The target is a TetR family transcriptional regulator C-terminal domain-containing protein from Streptomyces.

Target sequence: MRGCPFLDAAAEYPDPDSAVHSCARDRKLLMLRLVTDLVTELGCREPAALAEQLVTLADGAAARARVLDDPEYGRHARAAAEILLDHARTGTG

Starting nanobody, numbered sequentially along the chain: DVQLQASGGGSVQAGGSLRLSCVASQNLLFFLGGGWYRQVPGSQRERVALIAGRYTVYAGSVEGRFTISRDNAKNSIYLQMNNLKPEDSAVYYCRAAGVNEYWGQGTQVTVSS

Here is the predicted structure of the unmutated complex.
Amino acid sequence: MRGCPFLDAAAEYPDPDSAVHSCARDRKLLMLRLVTDLVTELGCREPAALAEQLVTLADGAAARARVLDDPEYGRHARAAAEILLDHARTGTG
Amino acid sequence: DVQLQASGGGSVQAGGSLRLSCVASQNLLFFLGGGWYRQVPGSQRERVALIAGRYTVYAGSVEGRFTISRDNAKNSIYLQMNNLKPEDSAVYYCRAAGVNEYWGQGTQVTVSS
Repeated sequence: MRGCPFLDAAAEYPDPDSAVHSCARDRKLLMLRLVTDLVTELGCREPAALAEQLVTLADGAAARARVLDDPEYGRHARAAAEILLDHARTGTG
Repeated sequence: DVQLQASGGGSVQAGGSLRLSCVASQNLLFFLGGGWYRQVPGSQRERVALIAGRYTVYAGSVEGRFTISRDNAKNSIYLQMNNLKPEDSAVYYCRAAGVNEYWGQGTQVTVSS
């Protein structure tokens, strides 16, 4: 079972073959797959594109929360994610 | 290190209720949502309930009896389980969207007839 304690450090190890970089990459791909499955189960339109948008928001929120020392900073990403989810389930894109 | 701690399991008689909790050690893990899964020894892990934003999805076998919810302030998701049946007996696991490297120990739910 794989754990990846180095996600925050992946940008400091740009070699795609390094163990740190590979672990972080695998976690990002897995995250994308899980979010894709989630939005697909919810019946959202264009689930692959939506999942990419959602994981981009999640990564941005994590980076800003860390740098700004604000553990509640994710509230903005959550608000944006809810707009995207609402659009994908109720409106025409 | 990312940790998800599921708790609240136990033994109840059929018809009873339990409330499971899952708290994330890192902030933002549940901001997209999350889910509850369960596994009986020798079987594949099955998805029980999902939440993303205000939207929820349930396995057919638990719809109407189980309710998933999220508390963003506590960085937690919950599973309220009512009218429990012996076939609901399993180890229950939680997941945040985008975290899959660790299932943890889960929490045992045992429903006796």

All structures and binding effects described here were computed predictions, not measurements.

## Variant 1: L29D + Y55W

Binder L29, in CDR1, had no consistent partner, while Y55, in CDR2, lay against target L42, L85, D86 and R89 and hydrogen-bonded to D86. Predicted binding was stronger, and this variant became the parent sequence. In a shifted pose, W55 kept the hydrogen bond and traded target L42 for T90, while D29 grazed target P71 and G74. The broader indole may have suited this helix end, but neither mutation could be credited alone.

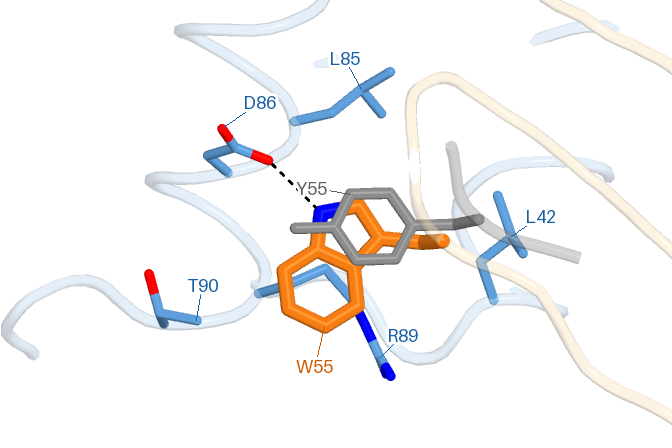
Y55W beside target L42, L85, D86, R89 and T90, with the old side chain gray, the new one orange and target residues blue. These views use one predicted model apiece and draw its polar contacts as dashes; some don't hold up in repeat predictions, and the text doesn't count them.

## Variant 2: F30L + R95K

F30 in CDR1 rested on target A58, and R95 in CDR3 brushed target L34 and D37. The variant scored level with the parent sequence and was not kept. The binder shifted, leaving neither new side chain in regular contact, which suggested that the old contacts were dispensable.

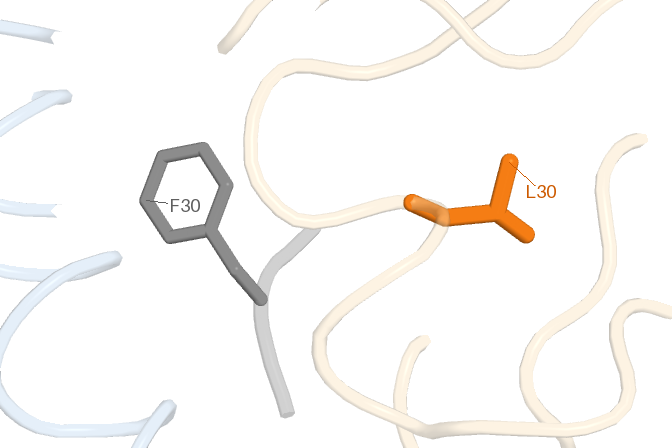
F30L, with the old binder overlaid on the new pose and no target residue near enough to draw.

## Variant 3: F30A + L32Y

These CDR1 residues both met nonpolar target surface, F30 at A58 and L32 at V35 and L54. The pair was predicted to destabilize the complex and was dropped. The binder could not be placed reliably, so there were no new contacts to interpret. A bulky, hydroxyl-bearing tyrosine may have fitted the aliphatic patch poorly, though the loss of the F30 ring was not tested separately.

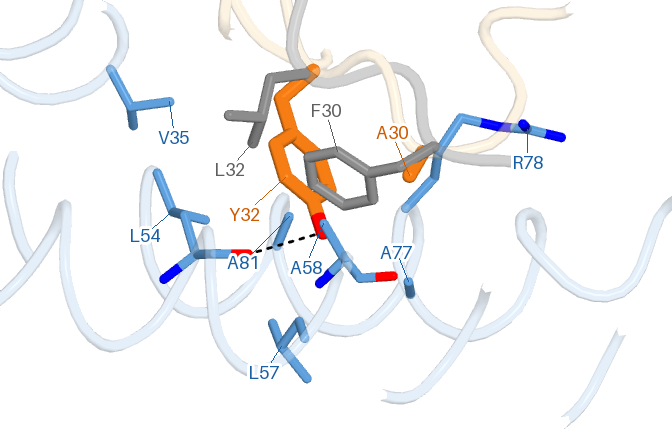
F30A and L32Y near target V35, L54, L57, A58, A77, R78 and A81.

## Variant 4: F31R

F31 in CDR1 made only glancing contact with target R78. Arginine here gave much weaker predicted binding, and phenylalanine stayed. No dependable binding mode emerged. Repulsion from target R78 was one possible cause, and another was that the ring supported the shape of CDR1.

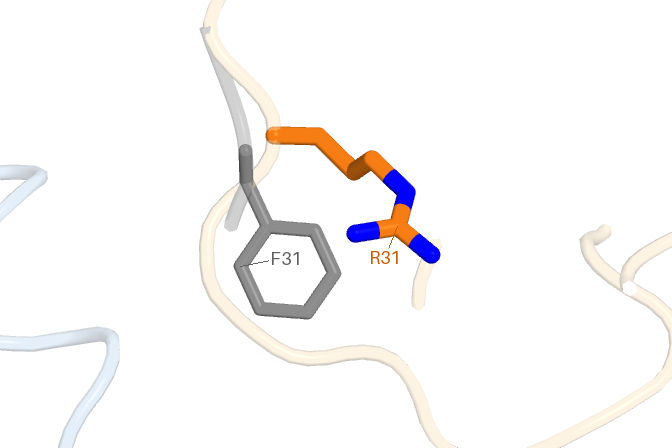
F31R, with no target residue close enough to be shown.

## Variant 5: W55E

Binder W55 covered target L85, D86, R89 and T90, with a hydrogen bond to D86. The predicted effect was neutral, and the parent sequence stood. E55 formed a salt bridge with target R89 but also sat near the like charge of D86. The new ion pair may have offset both that repulsion and the lost ring.

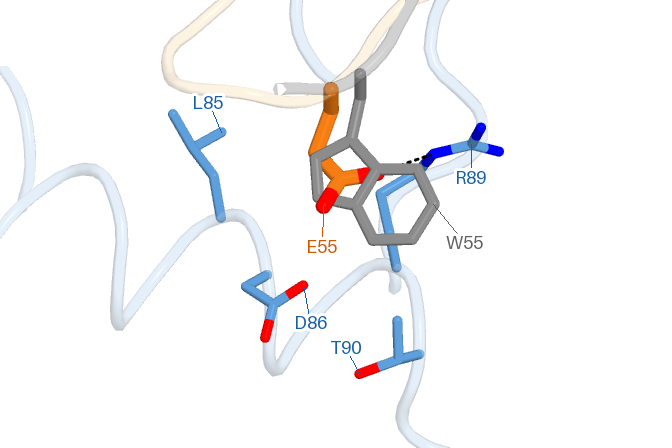
W55E with target L85, D86, R89 and T90.

## Variant 6: L32I + A52P

L32 in CDR1 touched target V35 and L54, and A52 in CDR2 touched target L85. This variant scored far below the parent sequence and was discarded. Its placement was too uncertain for contacts to explain why. Isoleucine branches close to the backbone, and proline restricts the backbone and removes its amide hydrogen, so either could have distorted a binding loop.

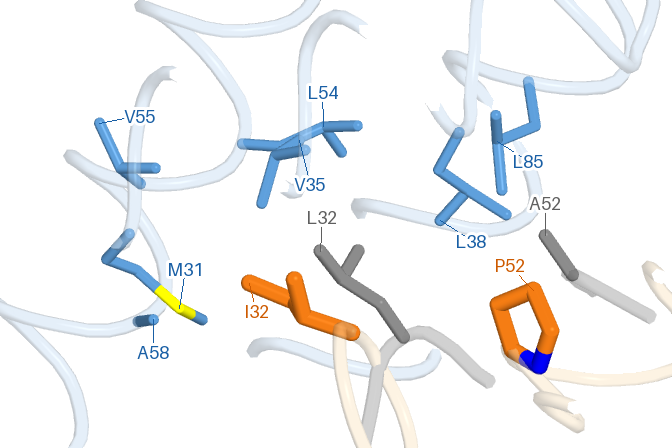
L32I and A52P among target M31, V35, L38, L54, V55, A58 and L85.

## Variant 7: G33F

G33 in CDR1 had no side chain and no persistent contact with the target. With phenylalanine there, predicted binding was much stronger, and the mutation entered the parent sequence. The ring nestled against target V35, L38, V39 and L42. As the pose adjusted, binder L32 left target V35 and gained A81 and L85, and binder F30 reached target A62. The gain probably came from burying a hydrophobic helix face that glycine could not cover.

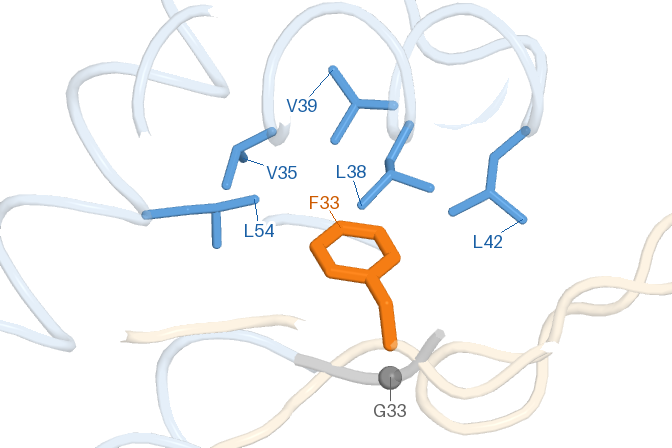
G33F with target V35, L38, V39, L42 and L54.

## Variant 8: L50W + Y102E

L50 in CDR2 leaned on target L38 and L42, whereas Y102 in CDR3 had no regular partner. Predicted binding was essentially unchanged, so neither mutation was carried forward. W50 retained both leucine contacts and hydrogen-bonded to target E41, and E102 stayed unengaged. Binder F33 lost contact with target L42, so the larger ring may simply have exchanged one interaction for another.

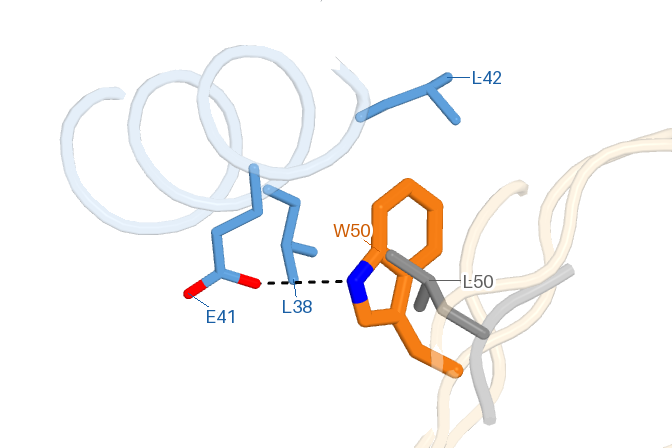
L50W beside target L38, E41 and L42.

## Variant 9: R54N

R54 in CDR2 formed a salt bridge with target D86. Asparagine scored about the same and was not adopted. N54 only skimmed target D86 and R89, while polar contacts rearranged elsewhere, including a new hydrogen bond from binder Y37 to target E41. Either the salt bridge was worth little, as exposed ones often are, or the rearrangement compensated.

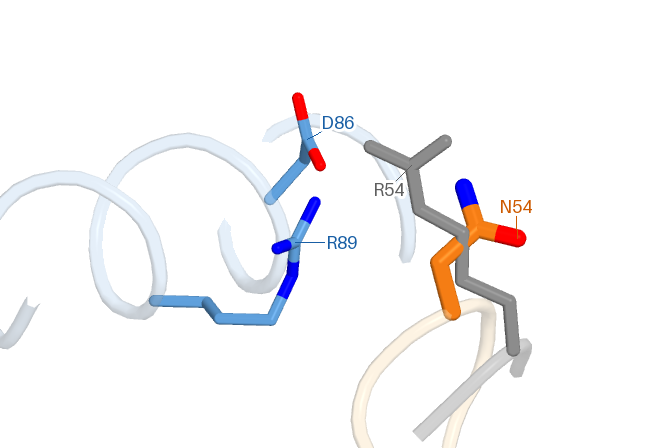
R54N near target D86 and R89.

## Variant 10: W55Y

Binder W55 now lay on target D86 and R89, still hydrogen-bonded to D86. Restoring tyrosine made no appreciable difference to predicted binding, and tryptophan remained. Y55 reproduced those contacts and added target L85. In this background, either aromatic hydrogen-bond donor seemed to serve.

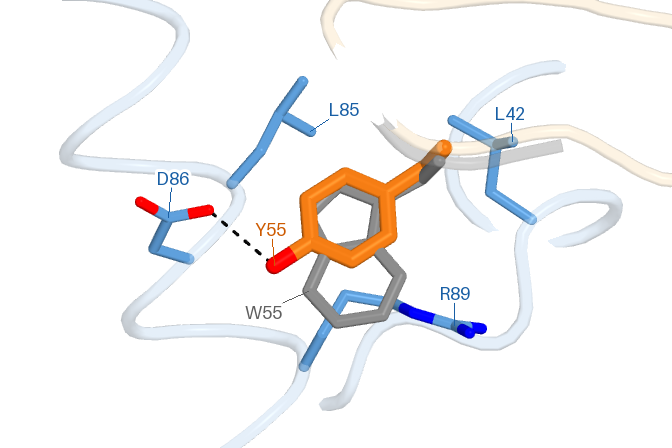
W55Y with target L42, L85, D86 and R89.

## Variant 11: F33Y

This mutation added a hydroxyl to the CDR1 ring that sat against target V35, L38, V39 and L42. The predicted effect was strongly negative, and F33 was retained. The complex could no longer be modelled with confidence. Most likely the hydroxyl would have had to shed water among aliphatic side chains that offered no hydrogen bond in return, and there may have been no room for it.

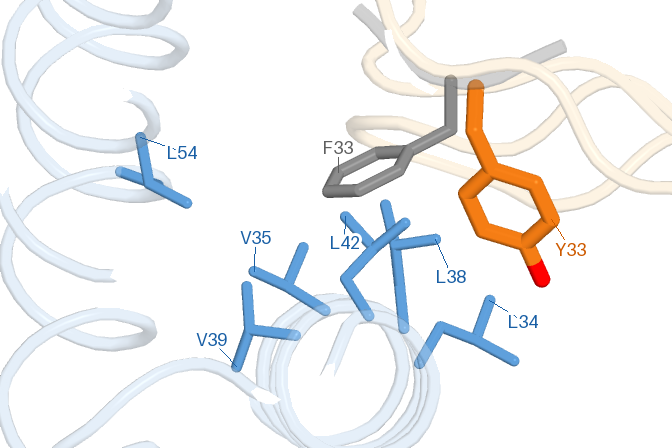
F33Y among target L34, V35, L38, V39, L42 and L54.

## Variant 12: W55R

Arginine replaced the binder indole that contacted target D86 and R89. It scored below the parent sequence and was set aside. Rather than pairing with target D86, R55 ran along L42 and L85 and hydrogen-bonded to the target backbone at L85 and A88. Since glutamate had been tolerated in an earlier background, positive charge near target R89 was a likelier problem than ring loss, though the contacts did not establish this.

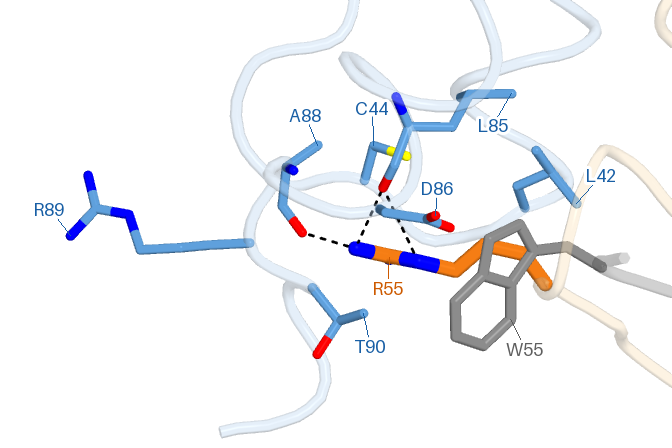
W55R with target L42, L85, D86, A88, R89 and T90.

## Variant 13: G98F

G98 in CDR3 was only just in contact with target M31 and V35. Phenylalanine was predicted to stabilize the complex and joined the parent sequence. Its ring lay over target A77 and A81, whose small side chains probably left a shallow nonpolar surface to cover. CDR1 also resettled: binder N27 hydrogen-bonded to target R75, F30 met that same arginine, and binder D29 exchanged its salt bridge to target R78 for a backbone hydrogen bond.

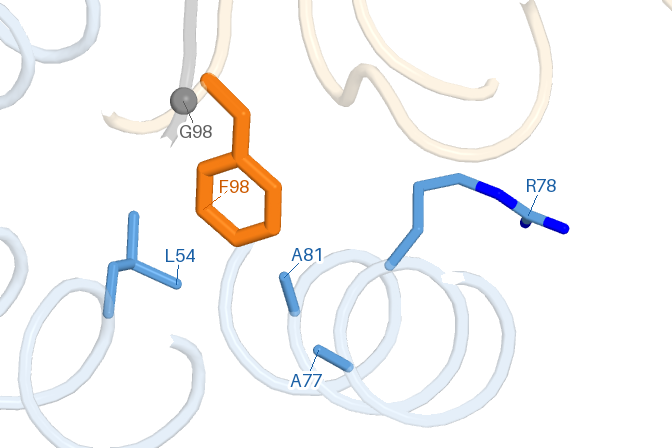
G98F beside target L54, A77, R78 and A81.

## Variant 14: V57Y + F98V

V57 in CDR2 touched target L42, and binder F98 covered target A77 and A81. Predicted binding became far weaker, and both mutations were rejected. Y57 met target E41 instead, while V98 contacted target V35 and A58. Losing the ring over the alanines plausibly contributed, given the G98F result, but the tyrosine may have shared the cost.

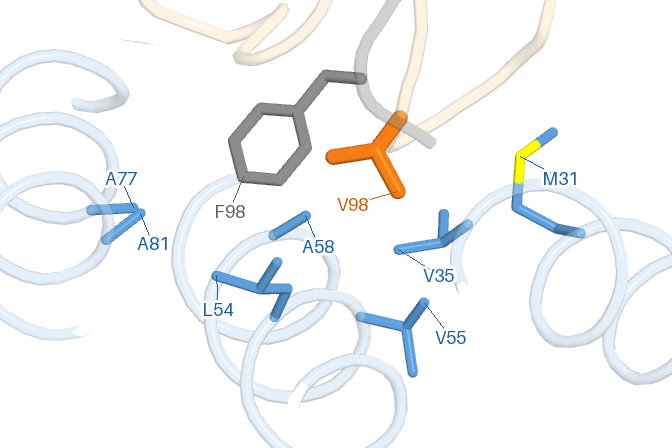
F98V with target M31, V35, L54, V55, A58, A77 and A81.

## Variant 15: F30S + F31Y

In CDR1, F30 lay across target P71, G74 and R75, and F31 grazed target R78. The pair was neutral for predicted binding, leaving the parent sequence in place. S30 kept target G74 and hydrogen-bonded to the R75 backbone, perhaps making up for its smaller surface. Y31 remained peripheral, where a hydroxyl could presumably stay in water.

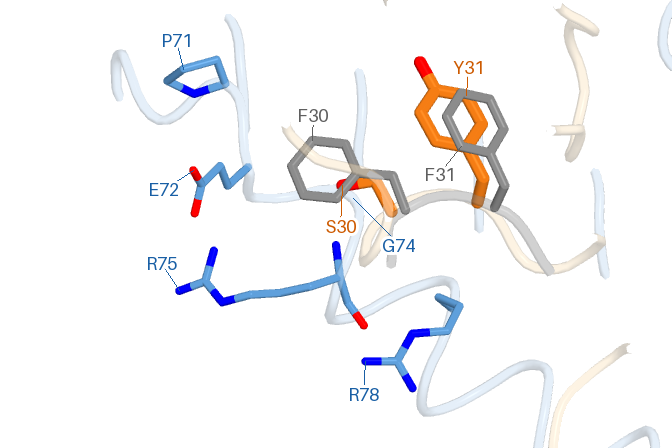
F30S and F31Y near target P71, E72, G74, R75 and R78.

## Variant 16: V99S

V99 in CDR3 sat against target M31, V55 and A58. Serine scored on a par with it and was not taken up. S99 only lightly touched target M31 and A58, but binder L32 gained target L54, and binder F33 gained target V35 and L42. The valine may have contributed little, or repacking nearby may have absorbed its loss.

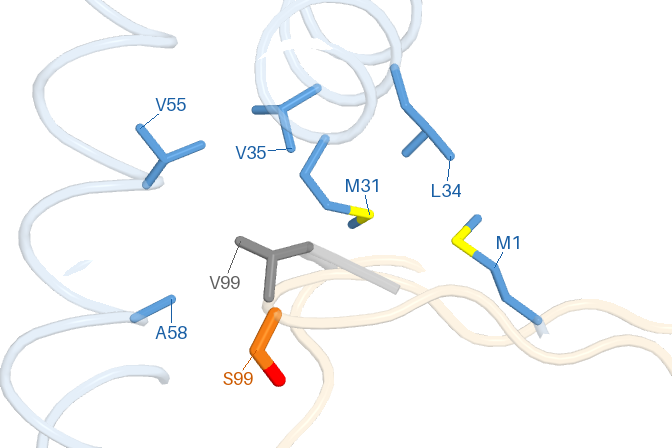
V99S with target M31, L34, V35, V55 and A58.

## Variant 17: F30W + E101L

Binder F30 contacted target P71, G74 and R75, and E101 in CDR3 rested on target L34. The predicted effect was negative, so the pair was not kept. W30 spread over target A61, A62, A65, P71, Y73 and G74 and hydrogen-bonded to the P71 backbone, while L101 stayed on target L34. Losses elsewhere, including the hydrogen bond from binder N27 to target R75, may have outweighed the wider footprint, but neither mutation was isolated.

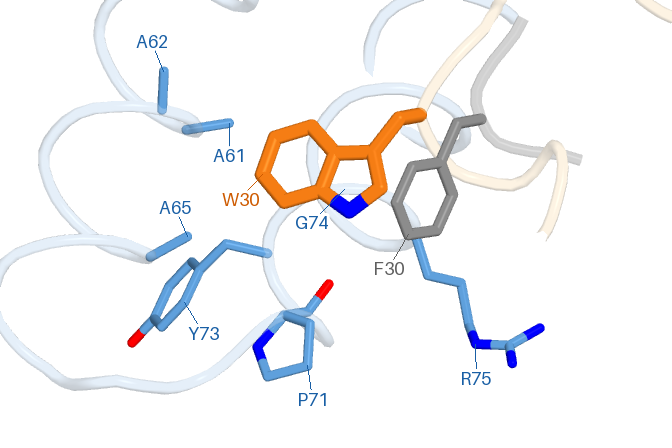
F30W among target A61, A62, A65, P71, Y73, G74 and R75.

## Variant 18: F31Q + L50R

Binder F31 brushed target R78, and binder L50 lay on target L38, E41 and L42. Together the mutations were predicted to destabilize the complex greatly, and the parent sequence stayed. In a shifted pose, Q31 still grazed target R78, while R50 kept target L38 and formed a salt bridge with E41 but lost L42. Binder R70 also came near the like charge of target R78. A charge beside the leucines could have been costly, as could losing the ring at 31, which would agree with F31R.

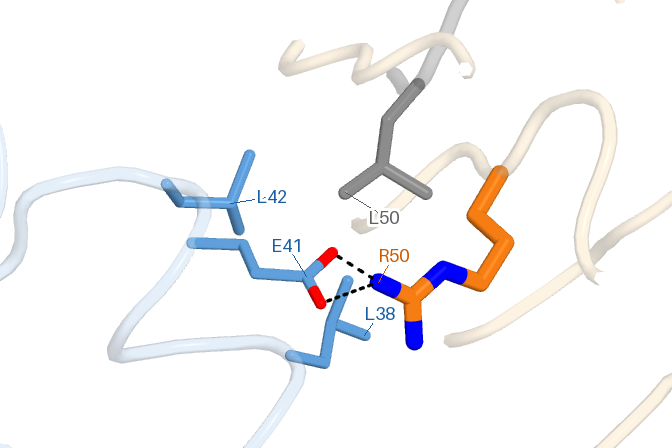
L50R beside target L38, E41 and L42.

## The resulting design

The best design carried L29D + G33F + Y55W + G98F. Its interface was modelled with confidence, and its predicted binding was far stronger than that of the starting nanobody.

Final sequence: DVQLQASGGGSVQAGGSLRLSCVASQNLDFFLFGGWYRQVPGSQRERVALIAGRWTVYAGSVEGRFTISRDNAKNSIYLQMNNLKPEDSAVYYCRAAFVNEYWGQGTQVTVSS

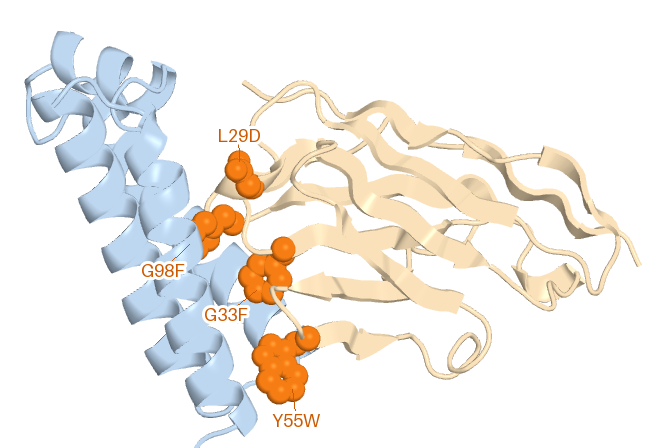
The whole final complex, with the target pale blue, the binder pale orange and side chains that differ from the start as orange spheres.

## What the predictions favored

Above all, the predictions favored hydrophobic rings on the target's nonpolar helix faces. Binder F33, against target L38 and V39, gave the largest gain, followed by binder F98 over target A77 and A81. Both replaced glycines. Around them, binder L32 covered target A81 and L85, and binder L50, A52 and V57 gathered on target L42. Nonpolar side chains appeared to suit these supporting positions, although they were only mutated in pairs.

The edges were more permissive. Binder position 55, by target D86 and R89, accepted tryptophan, tyrosine or glutamate. Position 30 tolerated leucine or serine in paired mutations, and 54 and 99 accepted small polar residues. Position 31 seemed to need an aromatic ring despite its scant contact.

The predictions argued against a hydroxyl on the ring at 33 and against arginine at 31 or 55. With less certainty, because each came with another mutation, they also disfavored tyrosine or isoleucine at 32, arginine at 50, proline at 52, tyrosine at 57, valine at 98 and tryptophan at 30. An extra salt bridge, hydrogen bond or wider footprint did not reliably strengthen predicted binding, whereas the clearest gains came from placing a phenylalanine against nonpolar target surface.